# Side-chain swaps in a nanobody against a bacterial rRNA methyltransferase

A tryptophan on a β-strand, surrounded by loops and a basic stretch of helix, marks this site on the target, a bacterial 23S rRNA (guanosine-2'-O-)-methyltransferase.

Target sequence: MKTEILFGIHPVFEALRAARRNFFEIYIAKENALKRFEKMVAADSESYSIGQQLKQISVKNIQASELKSMAATEFHQGIGAKVSPYPLTDLSDILGSAESNPFLLLLDNVVDTHNLGALVRTGLCVGTHGIIIPKDRSALPTPAVSKASAGALEHVFLARVTNLVNTIKELRKKGVWIAGMDKSGDHSVFASDLTCPIGIVIGGEEKGLRPLVKKHCDFLMSIPQKGPVNSLNASVAGAVTMYEAFRQRGI

Starting nanobody: QVQLQESGGGLVQAGGSLRLSCAASGNLENAASMGWYRQAPGKEREFVASITWGGWTNYADSVKGRFTISRDNAKNTVYLQMNSLKPEDTAVYYCAVKIFRRGSPPVPDYYWGQGTQVTVSS

This is the structural model for those sequences.
């Protein structure tokens, strides 16, 4: 059976709260980590449900060096968990479960773990229905991304697709409008109507959107900026864009 | 050019039901959604419900659970089933089509029907 090692207080807690993974074991390497974790559980509105899950899970006290070896990082905060693999979601299920106009994020060439984590965290905060990553040239939904997202990865619906351009074509046929974020965009994001079924495409920091991806977007948007630096960090551009869509869609 | 024909309005007692229809003709290639708005005397036109070509529906909070929007793709027709009607639902109901032009700035255009009166008596 394939397994993953989640690490960090928030990834373990949020995976329990989301209840989308099978938990085989929880590892405690620091007493302070256990105390912080227990406080988070007790303060949560679903503390009873989480507590019932915890009763069924083996908890092992281990050395910090052992957890470092298992998680392949020293930045585990003294807590980890052996869990089932990350549950990817089919694009069709993302679209079928949307009760209102879809709000999707598509990532083109986002290979940095911290950028993916930040984008996922923001995506959860603004209520995206799904996040789409390509098979190639993308960071994967690893425990490191769960840590970088403060556990938000455990909640989002993430689809991994073979070909982003073909996915864009499919979404457009289904009535989803595709907006690419690019400096050459004709419109400010702040002047654009983002309330339709929409997929927002964010490119990587160095290369932006690939030309073929740009070509298949319905329109391109830009974020106005001043000064000599000619690009925003990908996660910042994504956050500004996602929150403008969130604002328009009824917060 | 898009043209919209509404039908199905009328007088109904509180607690009753009506079903509105809106048939669309003309160029719908870039239509994002079809839906319903309403305007009571002395009030601004307000959103009621919409449905996209992908089948996603949206409802104003005041009508959720009572109104259902649906679409017959073969006839380019949307329906608004209005149940548990209240006097506050009294208004002229307008069908609307929201259009986006591909390759253009995403500024929506709206095409409107002439409206159909719905009157809910107490």
């Amino acid at each position: 059976m394939k397994t993953e090692i989640l690490f960090g207080i928030h990834p373990v807690f949020e995976a329990l709260r989301a209840a989308r993974r099978n938990f085989f074991e929880i590892y405690i390497a620091k007493e302070n980590a256990l105390k912080r974790f227990e406080k988070m559980v007790a303060a949560d509105s679903e503390s009873y449900s989480i507590g019932q899950q915890l009763k069924q899970i083996s908890v092992k006290n281990i050395q910090a060096s052992e957890l470092k070896s298992m998680a392949a990082t020293e930045f585990h905060q003294g807590i980890g968990a052996k869990v089932s693999p990350y549950p990817l979601t089919d694009l069709s299920d993302i679209l079928g479960s949307a009760e209102s106009n879809p709000f999707l994020l598509l990532l083109d060439n986002v290979v940095d773990t911290h950028n993916l984590g930040a984008l996922v965290r923001t995506g959860l905060c603004v209520g995206t229905h799904g996040i789409i990553i390509p098979k190639d040239r993308s960071a994967l939904p690893t425990p490191a991304v769960s840590k970088a997202s403060a556990g938000a990865l455990e909640h989002v619906f993430l689809a991994r697709v073979t070909n982003l351009v073909n996915t864009i074509k499919e979404l457009r046929k289904k009535g989803v409008w595709i907006a690419g974020m690019d400096k050459s965009g004709d419109h400010s994001v702040f002047a654009s109507d983002l309330t339709c079924p929409i997929g927002i495409v964010i490119g990587g920091e160095e290369k932006g959107l690939r030309p073929l991806v740009k070509k298949h977007c319905d329109f391109l948007m830009s974020i106005p900026q001043k000064g000599p630096v000619n690009s925003l960090n990908a996660s910042v551009a994504g956050a500004v864009t996602m929150y403008e869509a969130f604002r328009q869609r009824g917060i | 050019q898009v043209q919209l024909q509404e039908s199905g309005g009328g007088l109904v007692q509180a607690g009753g039901s009506l079903r509105l229809s809106c048939a669309a003709s003309g160029n719908l290639e870039n239509a994002a959604s079809m839906g319903w708005y309403r305007q009571a005397p002395g009030k601004e036109r307000e959103f009621v419900a919409s449905i996209t070509w992908g089948g996603w529906t949206n409802y104003a909070d005041s009508v959720k659970g009572r109104f259902t929007i649906s679409r017959d793709n073969a006839k380019n027709t949307v329906y608004l089933q209005m149940n548990s009607l209240k006097p506050e639902d009294t208004a002229v109901y307008y069908c609307a089509v929201k259009i986006f032009r591909r390759g253009s700035p995403p500024v929506p255009d709206y095409y409107w029907g002439q409206g159909t009166q719905v009157t809910v008596s107490s």

Structures and effects are computed rather than measured, with each effect reflecting how a predicted interface is rated.

Initially, the nanobody's CDR3 lies against that tryptophan, target W177, while CDR2 meets the loops around target P102 and P197. Swaps are always in the nanobody, and each candidate is compared with its parent, the best design so far.

## 1. W56N

In CDR2, W56 rests against target A98, S100, N101, P102, V176 and P197. Swapping it for asparagine is predicted to be damaging, and the parent stays. No reliable pose emerges, probably because a small amide cannot cover the surface that the indole spans.

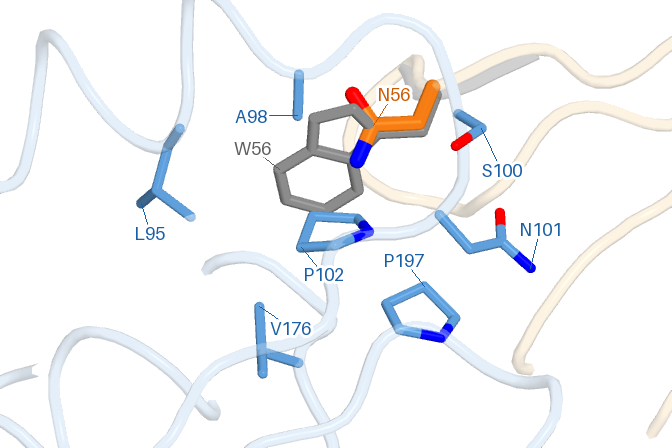
W56N is overlaid on the parent's pose near target P102, V176 and P197, with the old side chain gray, the new one orange and target residues blue. Throughout, dashed lines are the polar contacts of just the one model drawn; some don't hold up in repeat predictions, and the text doesn't count them.

## 2. T52Y+W56Y

Tyrosines replace CDR2 residues T52 and W56, which both touch target P197. Predicted affinity decreases sharply, and the pair is dropped. The binder cannot be placed with confidence. Crowding at 52 or a smaller ring at 56 could be responsible, but the two cannot be separated.

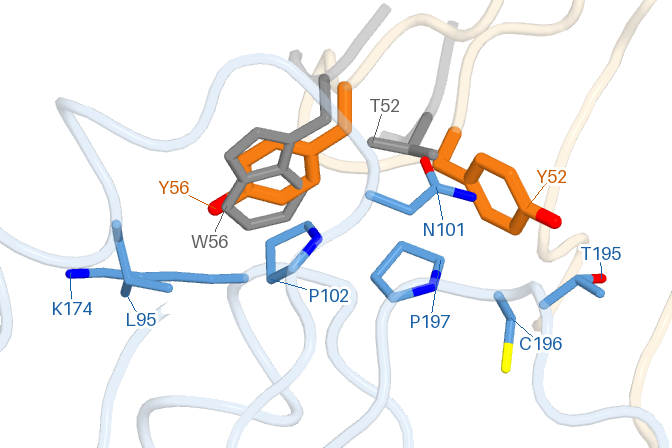
T52Y+W56Y is shown with target L95, P102, K174 and P197.

## 3. S104L

S104 in CDR3 only grazes target F219. Leucine is predicted to be tolerated, with no gain, so the parent is retained. The larger side chain also just brushes F219, apparently burying little extra surface.

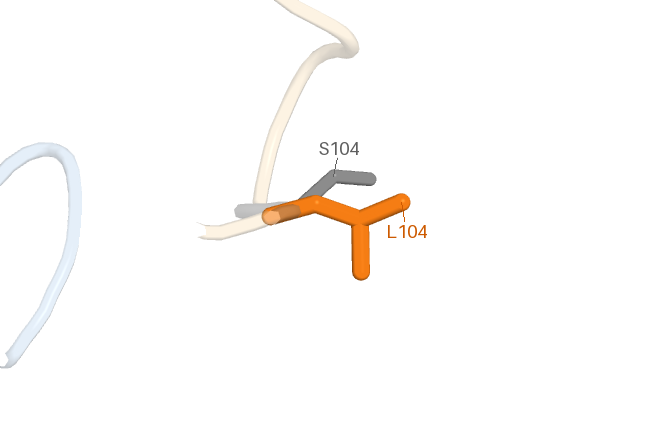
S104L is shown with no target residue near enough to draw.

## 4. T57V

T57 sits in CDR2, in marginal contact with target E99 and S100. The predicted effect of valine is positive, and this candidate becomes the parent. A methyl replaces the hydroxyl, but the contacts remain equally faint and do not explain the gain.

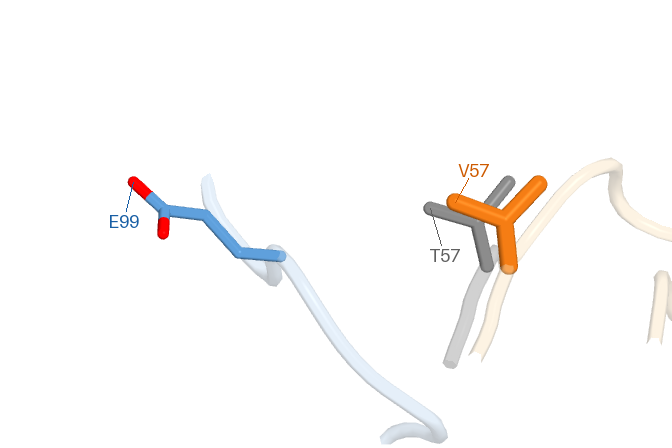
T57V is shown beside target E99.

## 5. P105I

P105 in CDR3 leans on target H187. With isoleucine, predicted affinity is essentially unchanged, and proline stays. I105 also meets H187, suggesting that either nonpolar side chain can supply this contact in the current pose.

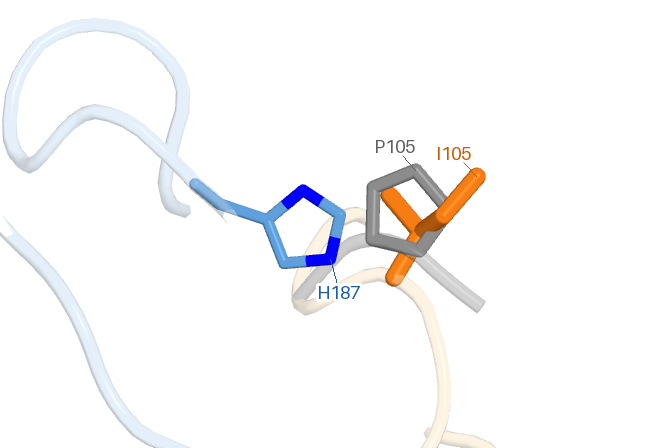
P105I is shown beside target H187.

## 6. F100R

F100 in CDR3 lies against target W177, D193, C196 and F219. Predicted affinity increases greatly with arginine, and the swap is carried forward.

R100 forms a salt bridge with target D218, hydrogen-bonds to the backbone of target R172 and V176, and lies along R172 and W177. These polar bonds, unavailable to phenylalanine, probably outweigh repulsion from the nearby positive charge of R172.

The pose also shifts. Binder T52 leaves target P197 for G175 and a hydrogen bond to the K174 backbone, and binder W53 reaches target K174. Binder W56 loses target N101, and binder K98 gives up its salt bridge with target D193. The gain may therefore reflect the whole rearrangement.

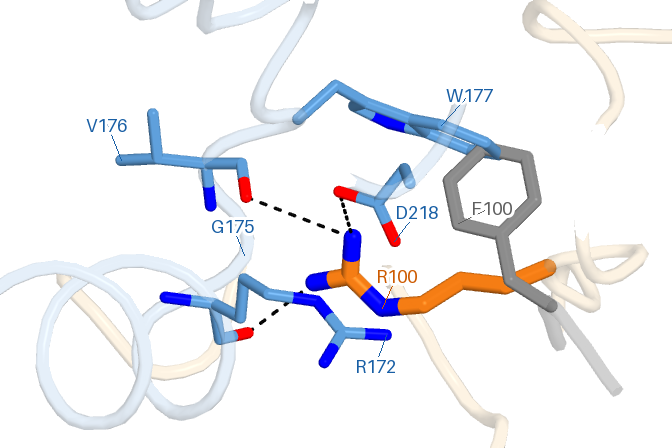
F100R is shown with target R172, V176, W177 and D218, the old binder overlaid on the new pose.

## 7. P106Q

P106 in CDR3 now nestles among target W177, D193, C196 and F219, the residues that binder F100 used to touch. Glutamine is predicted to be severely damaging and is not kept. Q106 merely skims target H187, A191 and D193. A flexible polar chain seems a poor substitute for a compact ring on this largely nonpolar patch.

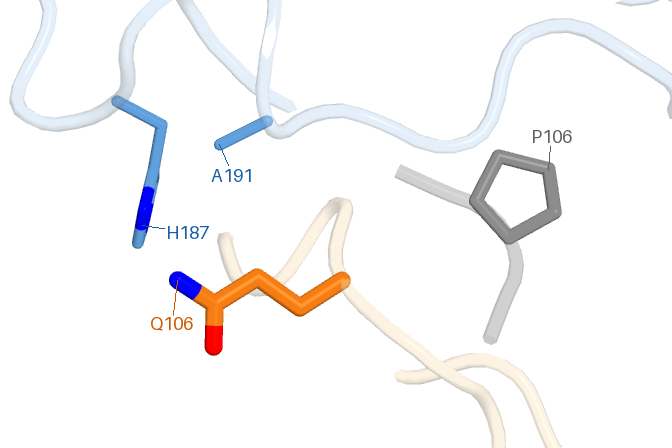
P106Q is shown with target H187 and A191, the old binder overlaid on the new pose.

## 8. P105R

In the shifted pose, P105 contacts target S192 and F219 as well as H187. The predicted effect of arginine is strongly negative, so the parent stands. No dependable pose is found. The position is more engaged than when isoleucine was tolerated, and may not accommodate a long, charged side chain.

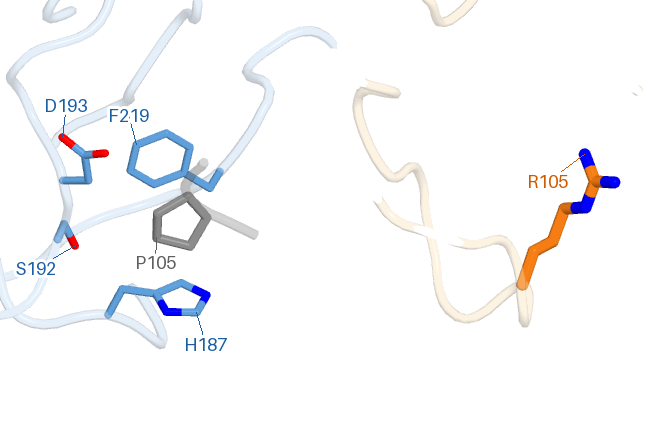
P105R is overlaid on the parent's pose near target H187, S192 and F219.

## 9. W56V+R102H

W56 now hydrogen-bonds to the backbone of target L95 and touches L95, A98, S100, P102, K174, V176 and P197. R102 in CDR3 scarcely reaches target K215 and D218. Predicted affinity decreases steeply, and neither swap is kept. The placement of the binder is uncertain. Loss of the indole is the likelier cause, given candidate 1, although R102H is not tested alone.

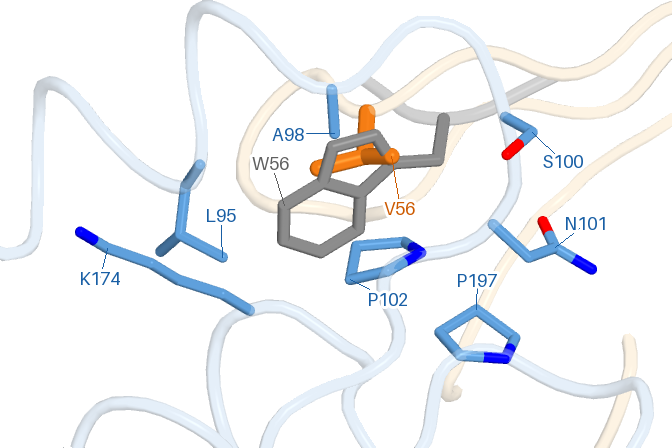
W56V is shown with target L95, P102, K174 and P197.

## 10. G54D+P105Y

G54 in CDR2 shares a backbone hydrogen bond with target K174, while P105 sits against target H187, S192 and F219. Together the swaps are predicted to be highly damaging, and both are discarded. There is no trustworthy pose to inspect. Glycine permits unusual backbone angles and proline restricts them, so either replacement might distort its loop.

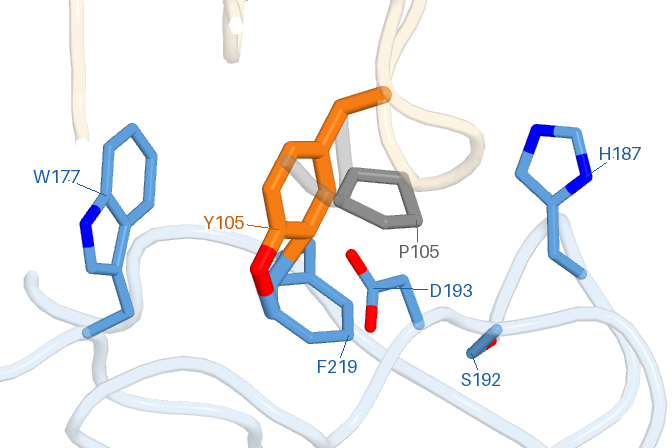
P105Y is shown with target W177, H187, S192 and F219.

## 11. V57N

V57 remains at the fringe of target E99 and S100. The predicted effect of asparagine is neutral, and valine is retained. N57 makes no persistent target contact, which argues against a need for hydrophobic packing here.

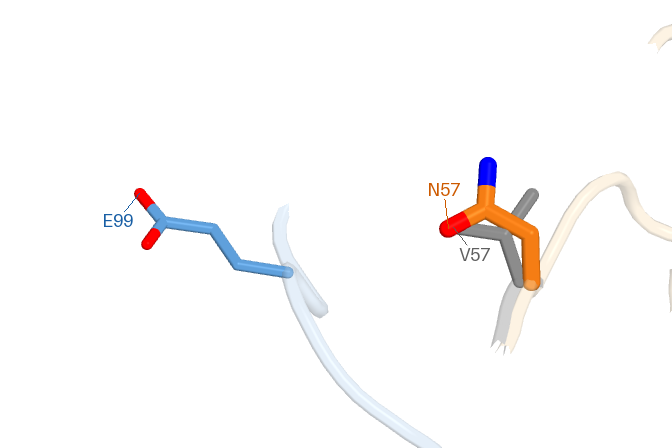
V57N is shown beside target E99.

## 12. P105L

Leucine replaces P105, whose ring meets target H187, S192 and F219. A large decrease in predicted affinity follows, leaving the parent in place. The complex cannot be modelled reliably. Since the similar isoleucine is tolerated before F100R, the shifted pose may depend more on proline's shape or rigidity.

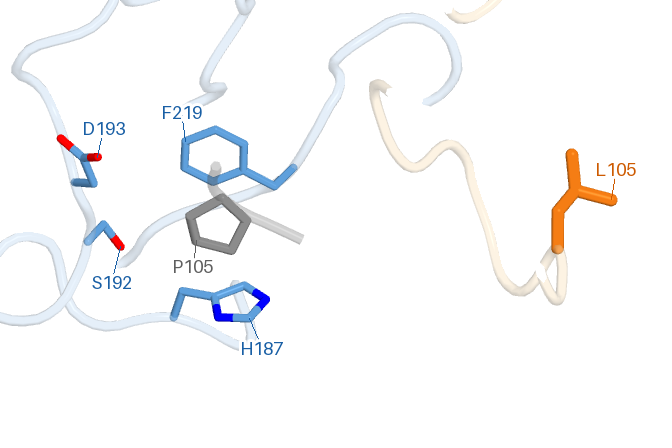
P105L is overlaid on the parent's pose near target H187, S192 and F219.

## 13. W53R+S104L

W53 in CDR2 rests on target K174, and S104 lightly touches target W177, H187, D218 and F219. The pair is predicted to be advantageous and gives the new parent. R53 lies along both K173 and K174 of the target, while L104 keeps serine's glancing contacts. Charge attraction cannot explain arginine beside lysines, but packing between their aliphatic segments might help. S104L alone is neutral only in the earlier pose, so neither swap can be given sole credit.

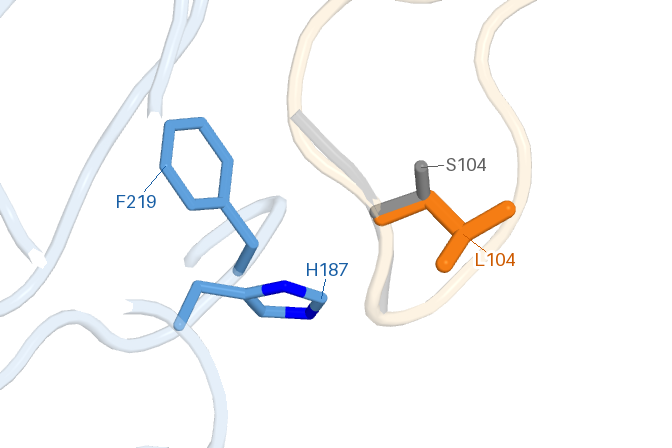
S104L is shown with target H187 and F219.

## 14. P106F

Phenylalanine replaces P106 against target W177, D193, C196 and F219. The predicted effect is strongly negative, and proline remains. F106 only grazes target A191 and D193, and the pose moves. Binder R53 and G54 lose target K174, and binder T52 returns from target G175 to P197. Binder W56 gains target S100, and binder K98 recovers its salt bridge with target D193. As both glutamine and phenylalanine lose the patch, proline's compact shape probably matters more than hydrophobicity alone.

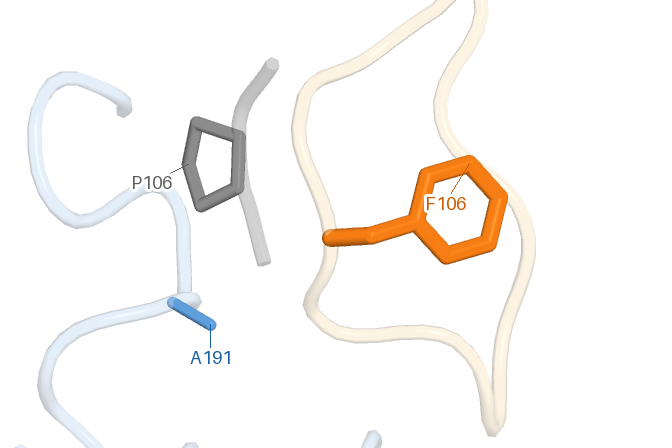
P106F is shown with target A191, the old binder overlaid on the new pose.

## The final design and what the target favors

The best design is candidate 13, carrying W53R+T57V+F100R+S104L, with predicted affinity far above that of the start.

Final nanobody: QVQLQESGGGLVQAGGSLRLSCAASGNLENAASMGWYRQAPGKEREFVASITRGGWVNYADSVKGRFTISRDNAKNTVYLQMNSLKPEDTAVYYCAVKIRRRGLPPVPDYYWGQGTQVTVSS

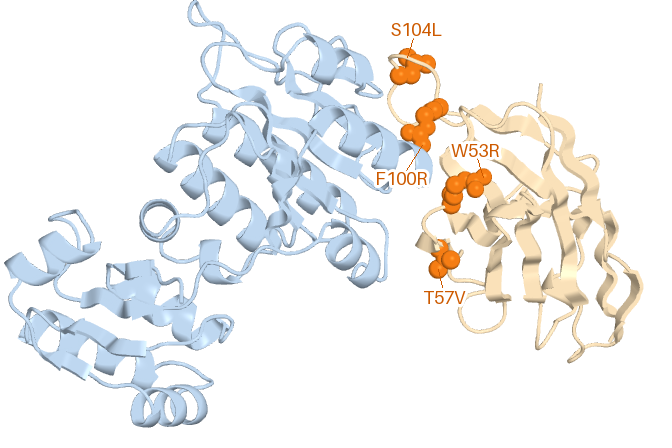
The final complex is shown with the target pale blue, the binder pale orange and side chains that differ from the start as orange spheres.

In CDR3, the predictions favor arginine at 100, where it can lie against target W177 while bonding to target D218 and the backbone of R172 and V176. In that pose they favor proline at both 105 and 106, covering the target surface around H187, C196 and F219.

In CDR2, they favor tryptophan at 56, spanning target L95, P102, V176 and P197. Binder G54 and N58 supply hydrogen bonds to target K174 and N101, although neither is tested alone. Binder R53 and L104 are supported as a pair, and the peripheral position 57 accepts valine or asparagine.

The predictions argue against shrinking W56 and, once R100 is present, against replacing either proline with a longer or bulkier side chain, whether polar or hydrophobic.